# Designing a minibinder against a Streptomyces oxidoreductase

An exposed strand edge beside a group of helices poses a mixed chemical problem: backbone groups need hydrogen-bond partners, nonpolar patches need cover, and polar side chains lie in between. The target here is an NAD(P)-dependent oxidoreductase from an unclassified Streptomyces, possibly just one domain of it. All structures and outcomes below are computed, and none is measured.

Target sequence: MQPFFDVIGSRTWRLGERPEQTNIVKILGNHLIACAIQSLGEAVSLAEGAGVDSGQFVELLTSTLFPGAVYAGYGSMIAERRYQPAGFTTILGRKDLHLALDAATDHDTPLPIGQLLHAVFDQAIADGHGADDWAVIAEQQPRRPPTAKDRDRGIGQPG

Starting 65-residue minibinder: HGGYDIESWINPIPGVYILYASARRKSSGTIILKQFDTPSKSKKFHAEIIEQLAEEAIEDIEAND

Predicted complex (target, then binder):
């Protein structure tokens, strides 16, 4: 077997005894990632509008308040406006959101941010971004003028 | 293992893959989730790790039930 694997970093969690608990953890993890992406998109948009460089803004926050892979990885994607290749597509993101909203109904536990995200994902797919990484929902916010690199990636229109 | 339900998934976060496997013992209902992070993009490696995580989850349940 893989003793090296065990030493380096598998982590163990006892979730409970009900059959749905693993799926609930999975669905809610994805929901929290989608929430993070939306909040990053809003913050980057406002920071850019205020003249703060978005790359520097993301580095500042992810080296201080949010030292996790989700914020650092998606923050970097959003600051650089790089949504291909997709790690997780917008189409898959909307599918997982529907699962979270269904679970919310089943457990009588509202997800107000999930309702907002439903409209956001619908718009992203209607705009033709279904195959982009789901971080592309950040592009619904006002952004800095596109650079030549952004336009090479199919992002934005000249100003 | 016919006495267990196995689930697995991957979070492909930019810069890192988070790999998961859970085992649920049907007789007791006990659920153990194993998690491992890797920068590797290799789908073959991901599959091998997920298989190992599932086996370790089963072993942990058997050791503690």
């Amino acid at each position: 077997m893989q003793p090296f694997f065990d030493v380096i970093g598998s982590r163990t969690w006892r979730l409970g005894e009900r059959p749905e608990q693993t799926n609930i953890v999975k669905i809610l993890g994805n929901h929290l990632i989608a929430c993070a992406i939306q909040s990053l998109g809003e913050a980057v948009s406002l920071a850019e509008g205020a003249g703060v460089d978005s790359g520097q803004f993301v580095e500042l926050l992810t080296s201080t308040l949010f030292p996790g892979a989700v914020y650092a990885g998606y923050g970097s994607m959003i600051a650089e406006r790089r949504y291909q290749p997709a790690g997780f597509t917008t189409i898959l993101g909307r599918k997982d959101l529907h699962l979270a909203l269904d679970a919310a109904t089943d457990h009588d536990t509202p997800l107000p941010i999930g309702q907002l995200l439903h409209a956001v994902f619908d718009q992203a797919i209607a705009d033709g971004h279904g195959a982009d990484d789901w971080a592309v929902i950040a592009e619904q916010q006002p952004r800095r003028p596109p650079t030549a690199k952004d336009r090479d990636r199919g992002i934005g229109q000249p100003g | 293992h016919g006495g267990y339900d196995i689930e697995s998934w991957i979070n492909p976060i930019p810069g890192v893959y988070i790999l998961y496997a859970s085992a649920r013992r049907k007789s007791s209902g006990t659920i153990i989730l194993k998690q491992f992070d890797t920068p590797s993009k290799s789908k073959k490696f991901h599959a091998e790790i997920i298989e190992q995580l599932a086996e370790e989850a089963i072993e942990d349940i058997e050791a503690n039930d």

Each step mutates the binder and is compared with the parent sequence, the best design so far. The parent changes only where stated.

## The strand edge and its flanking helices

Step 1, p.Ile31Gln + p.Phe36Val, leaves the prediction essentially unchanged. Both mutations lie in the binder's third strand, which pairs with the target's strand edge. Gln31 keeps the backbone bond to target Leu15 and trades nonpolar contact for hydrogen bonds to target Thr22 and the backbone of Gly16 and Arg18. Val36 only grazes target Val7, whereas Phe36 covered Gly9 and Ser10. Gains and losses may cancel.

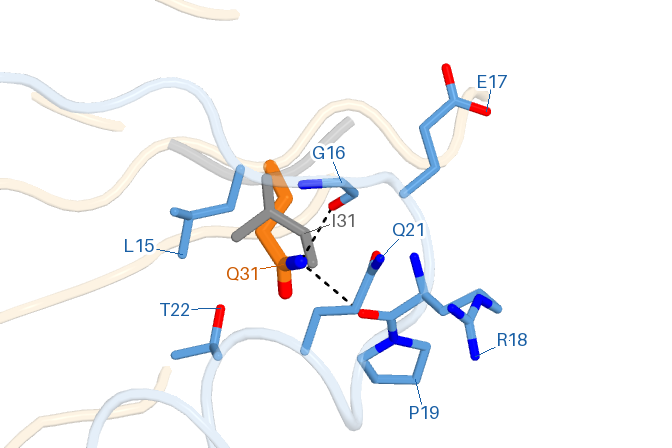
p.Ile31Gln near target Leu15, Gly16, Arg18 and Thr22, with the old side chain gray, the new one orange and target residues blue. Each close-up shows one of several predicted models, with close polar atoms joined by dashes; the text counts only contacts that most of the models share.

Step 2, p.Pro14Thr + p.Glu56Lys, is strongly disfavored by the calculation, which finds no reliable binding arrangement. In the parent, loop residue Pro14 rests against target Gly73, Tyr74 and Met77, a patch plausibly suited to its rigid, nonpolar ring. Replacing helical Glu56 removes a negative charge near target Asp6, but any benefit is hidden.

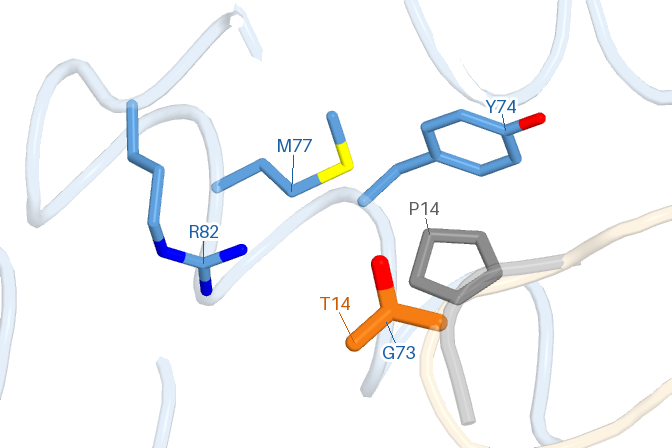
p.Pro14Thr beside target Gly73, Tyr74 and Met77.

Step 3, p.Ser22Phe + p.Glu56Met, comes out far behind in the prediction, without a dependable pose. Ser22, in the binder's second strand, hydrogen-bonds to target Thr22. Phenylalanine cannot make that side-chain bond and may be too bulky, although Met56 could also contribute.

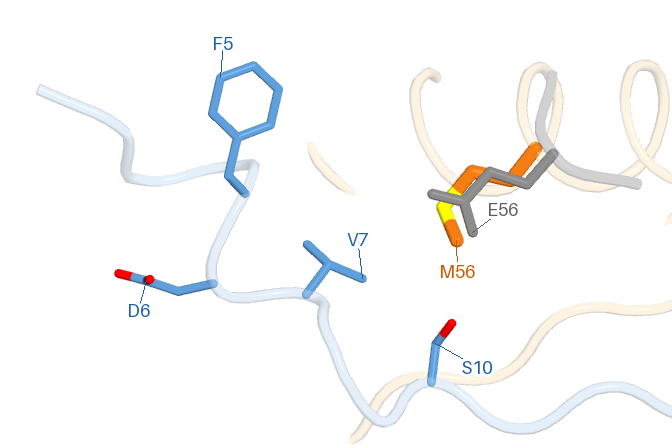
p.Glu56Met near target Phe5, Asp6 and Val7.

For step 4, p.Gln35Arg + p.Phe36Tyr, the predicted effect is negative. Arg35 retains the backbone bond to target Arg11 and reaches Trp13, while Tyr36 shifts from target Gly9 and Ser10 to Val7. A positive charge close to target Arg11 may be costly, but the contacts do not settle the cause.

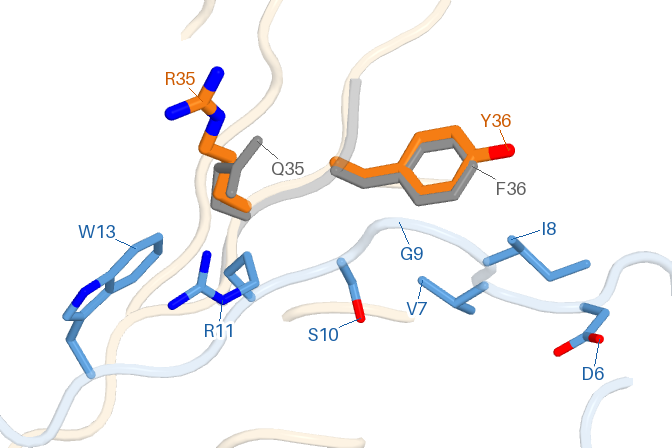
p.Gln35Arg and p.Phe36Tyr along target Val7, Ser10, Arg11 and Trp13.

Step 5, p.Glu7Tyr + p.Glu55Pro + p.Glu56Lys, is predicted to destabilize the complex greatly, leaving its geometry uncertain. Glu7, in the first strand, lies against target Thr22 in the parent. Glu55 has no lasting target contact, but proline there could disrupt the binder's helix because it lacks a backbone NH.

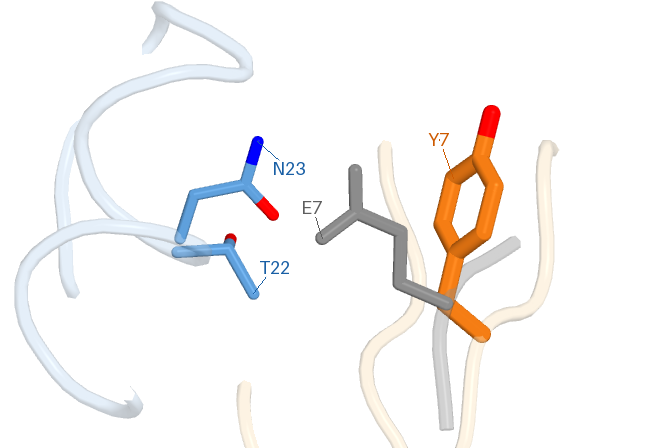
p.Glu7Tyr near target Thr22 and Asn23.

In step 6, p.Ile31Val + p.Gln52Gly + p.Leu53Ser, the binder is predicted to bind far more weakly and cannot be placed with confidence. Valine shortens the side chain that covers target Leu15, Gly16 and Glu17. Gln52 and Leu53 only brush the target, so their replacement may matter more through the fold: glycine and serine both support helices poorly.

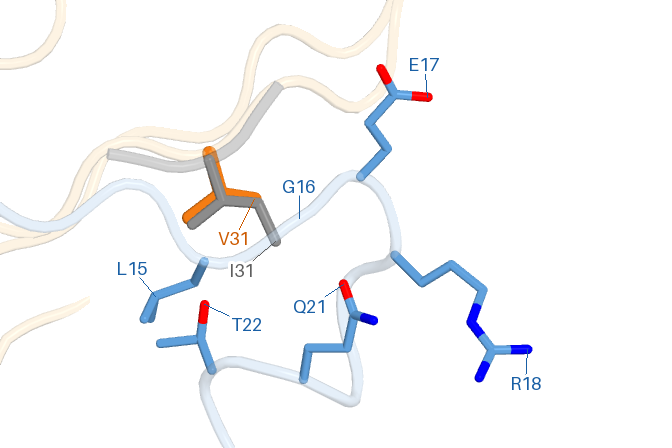
p.Ile31Val beside target Leu15, Gly16 and Glu17.

## Around target Thr22 and the paired strand

Step 7, p.Glu7Lys + p.Ile31Gln, is favored by the calculation and becomes the parent sequence. Lys7 keeps the contact with target Thr22 and adds hydrogen bonds to Asn23 and the backbone of Pro19. Gln31 repeats its polar network from step 1, and binder Arg24, as in that step, bonds to the backbone of target Glu17. This helix start appears to suit hydrogen-bond donors. Since Gln31 brought no net gain alongside Val36, Lys7 is a plausible contributor, though it is not isolated.

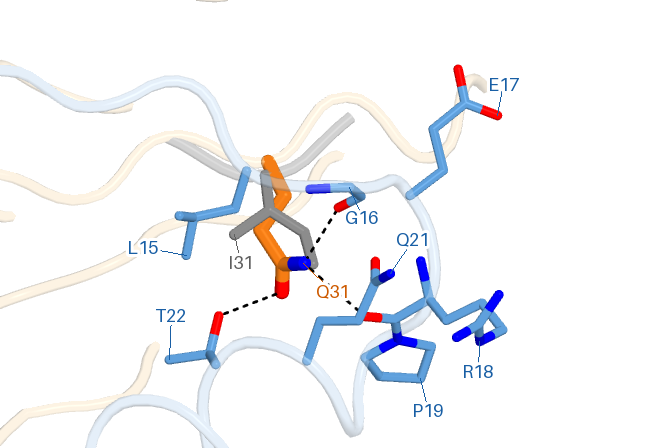
p.Ile31Gln among target Leu15, Gly16, Arg18 and Thr22.

The predicted effect of step 8, p.Ile13His + p.Gln31Leu, is strongly negative, and no trustworthy pose emerges. Histidine puts a polar ring where first-strand Ile13 meets nonpolar target Ala69 and Val70. Leucine cannot reproduce the side-chain hydrogen bonds of Gln31, although the starting design held a pose with a nonpolar residue there.

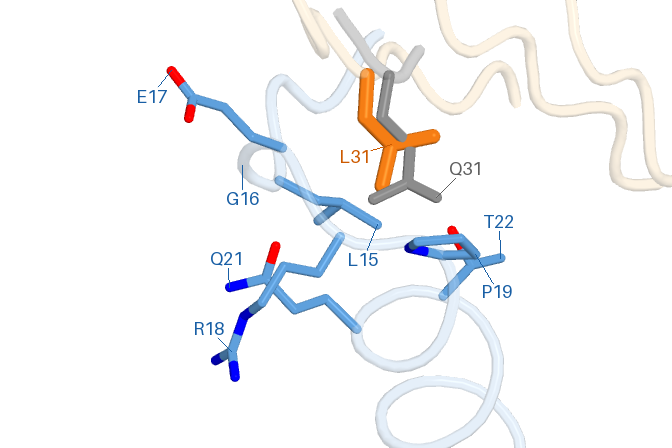
p.Gln31Leu near target Gly16, Arg18 and Thr22.

Step 9, p.Ala23Val + p.Gln35Ala + p.Phe36Val, comes out ahead in the prediction and is carried forward. Ala35 keeps the backbone bond to target Arg11 and now touches Trp13. Val36 meets target Val7 and Ser10, as Phe36 does in the parent, and binder Asp37 gains a backbone bond to target Ile8. Smaller side chains may let the strands pair further. Val23 has no steady target contact but could stiffen the second strand.

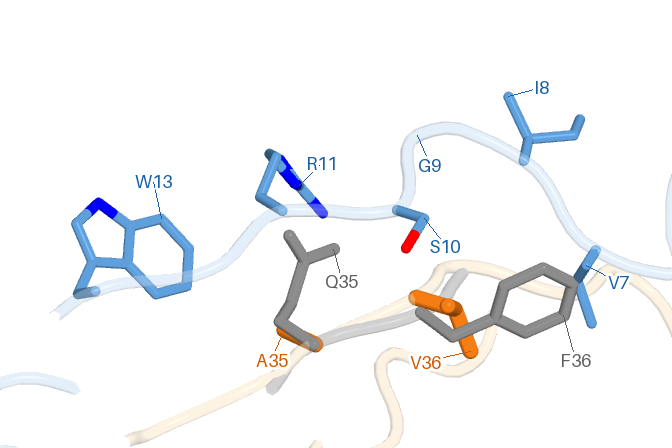
p.Gln35Ala and p.Phe36Val along target Val7, Ile8, Arg11 and Trp13.

With step 10, p.Lys7Arg + p.Pro12Lys, the design is predicted to bind more weakly. Arg7 still bonds to target Asn23 but loses Pro19 and Thr22. Lys12, in the first strand, retains target Gly87 but gives up the Phe88 contact of Pro12. Keeping the charge at position 7 does not preserve its modelled fit.

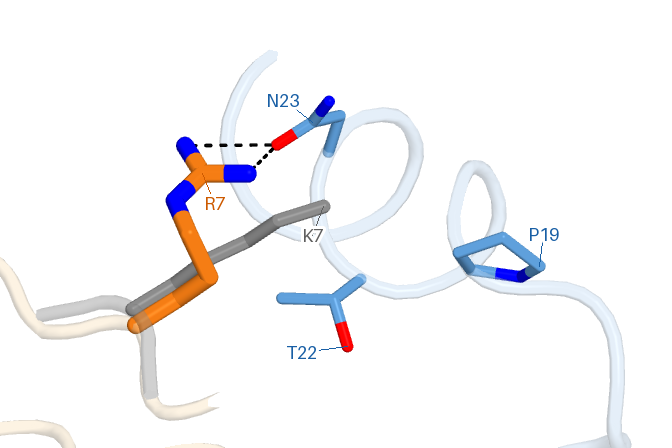
p.Lys7Arg near target Pro19, Thr22 and Asn23.

The calculation heavily disfavors step 11, p.Ser22Lys + p.Arg24Leu, and yields no credible docking. Lysine may crowd the space where Ser22 bonds to target Thr22. Leucine, further along the second strand, cannot replace the hydrogen bond from Arg24 to the backbone of target Glu17.

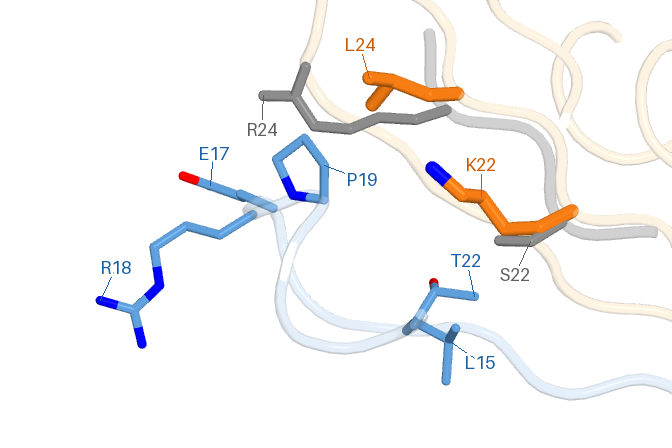
p.Ser22Lys and p.Arg24Leu near target Glu17, Pro19 and Thr22.

## The first binder strand and the helical surface

Step 12, p.Ile13Leu + p.Lys34Arg, falls far behind in the prediction. Leu13 still touches target Ala69 and Val70. Third-strand Arg34 keeps the bond to target Thr12 and adds one to Ser10, while binder Asp60 gains a salt bridge with target Arg14. These contacts do not explain the drop, though the exact shape of isoleucine may matter.

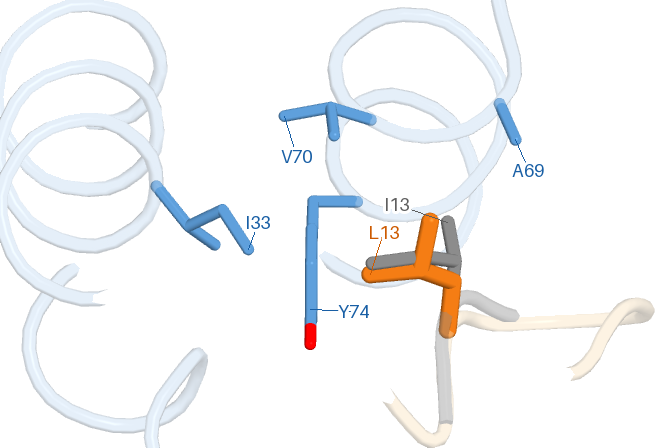
p.Ile13Leu against target Ala69, Val70 and Tyr74.

Step 13, p.Trp9Phe + p.Ser22His, is predicted to destabilize the complex severely, and the binder's placement is unresolved. Phenylalanine offers less surface than Trp9, which spans target Thr22 and Lys26. Histidine again enlarges binder position 22, consistent with a shortage of room.

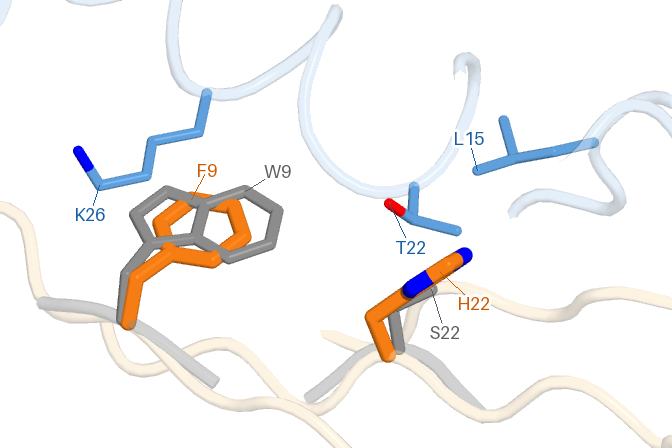
p.Trp9Phe and p.Ser22His around target Leu15, Thr22 and Lys26.

Much weaker binding is predicted for step 14, p.Lys7Glu + p.Ile13Val. Glu7 still touches target Thr22 but loses the hydrogen bonds to Pro19 and Asn23; a carboxylate cannot donate to a backbone carbonyl. Val13 keeps target Ala69 and Val70, though it may fill the patch less completely.

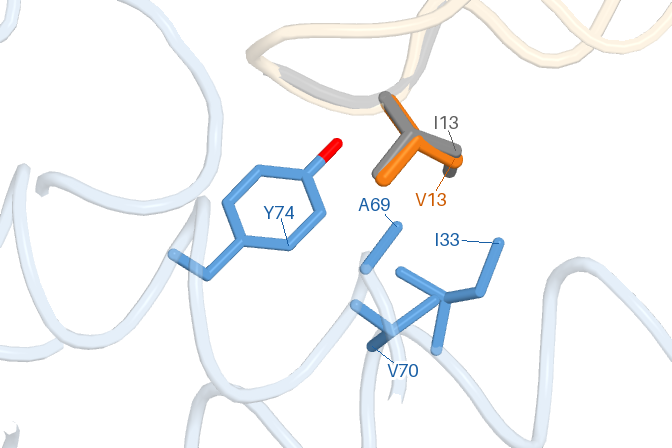
p.Ile13Val against target Ala69, Val70 and Tyr74.

## The binder helix and the central sheet

Step 15, p.Tyr20Phe + p.Glu56Asn, is predicted to bind more tightly and becomes the parent sequence. Asn56 bonds to the backbone of target Phe5, whereas Glu56 had no steady contact in the parent. A neutral amide plausibly suits this loop, which carries target Asp6. Second-strand Phe20, like Tyr20, makes no lasting target contact and could act through the fold. The gain comes although binder Pro12 loses target Phe88, and binder Asp37 loses its bonds to target Ile8 and Arg11.

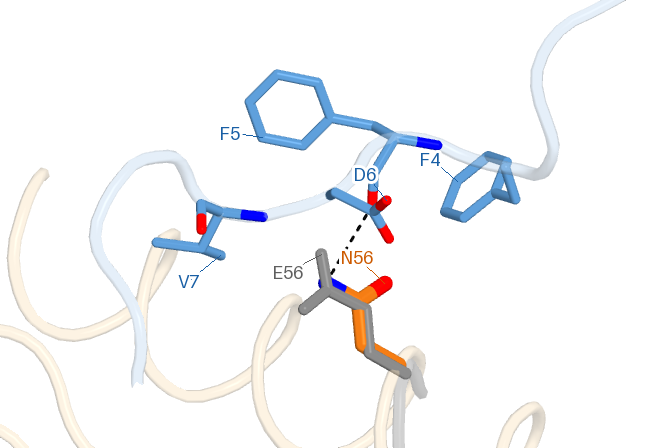
p.Glu56Asn beside target Phe4, Phe5, Asp6 and Val7.

Step 16, p.Arg24Met + p.Leu33Tyr, has a large negative predicted effect. Tyr33 keeps the contacts of Leu33 with target Trp13 and Leu15, reaches Val25 and bonds to Thr22. Met24 still touches target Pro19 but loses the bond to Glu17. Binder Lys7 and Gln31 also lose their bonds to target Asn23 and Gly16, respectively, suggesting a disturbed polar network.

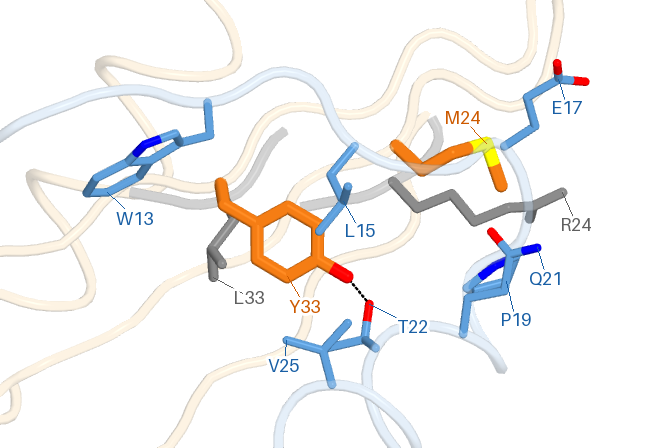
p.Arg24Met and p.Leu33Tyr near target Trp13, Leu15, Glu17, Pro19 and Thr22.

## What this target wants from a binder

The best design comes from step 15 and combines the mutations of steps 7, 9 and 15. It comes out far ahead of the start in the prediction, with a confidently modelled interface.

Final sequence: HGGYDIKSWINPIPGVYILFASVRRKSSGTQILKAVDTPSKSKKFHAEIIEQLAENAIEDIEAND

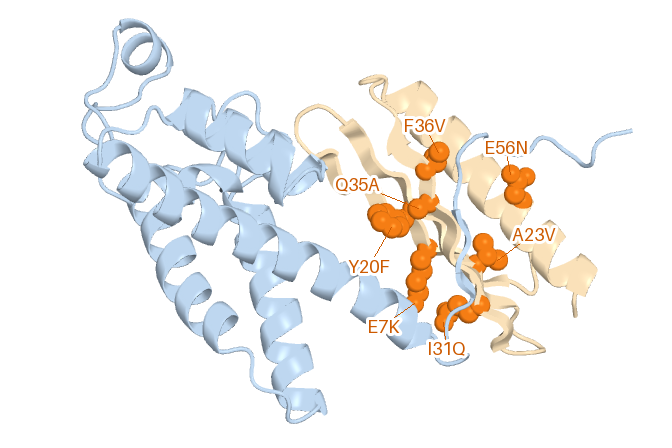
The final complex, with the target pale blue, the binder pale orange and side chains that differ from the start as orange spheres.

The predictions favor a paired strand, with binder positions 31, 33 and 35 bonding to the backbone of target Leu15, Trp13 and Arg11. Leu33, Lys34 and the compact Ala35 and Val36 line that edge. Around target Thr22, they favor hydrogen-bond donors of suitable reach (Lys7, Arg24 and Gln31), a small Ser22 and the broad ring of Trp9. Binder Asn11 bonds to target Asn30, nonpolar Ile13 and Pro14 cover the helical patch around target Val70 and Tyr74, and neutral Asn56 meets the backbone of target Phe5.

The calculations argue against enlarging binder positions 22 or 33, replacing Ile13 even conservatively, making position 24 nonpolar, or putting proline or glycine into the helix. Every step combines mutations, so these single-position preferences remain inferences.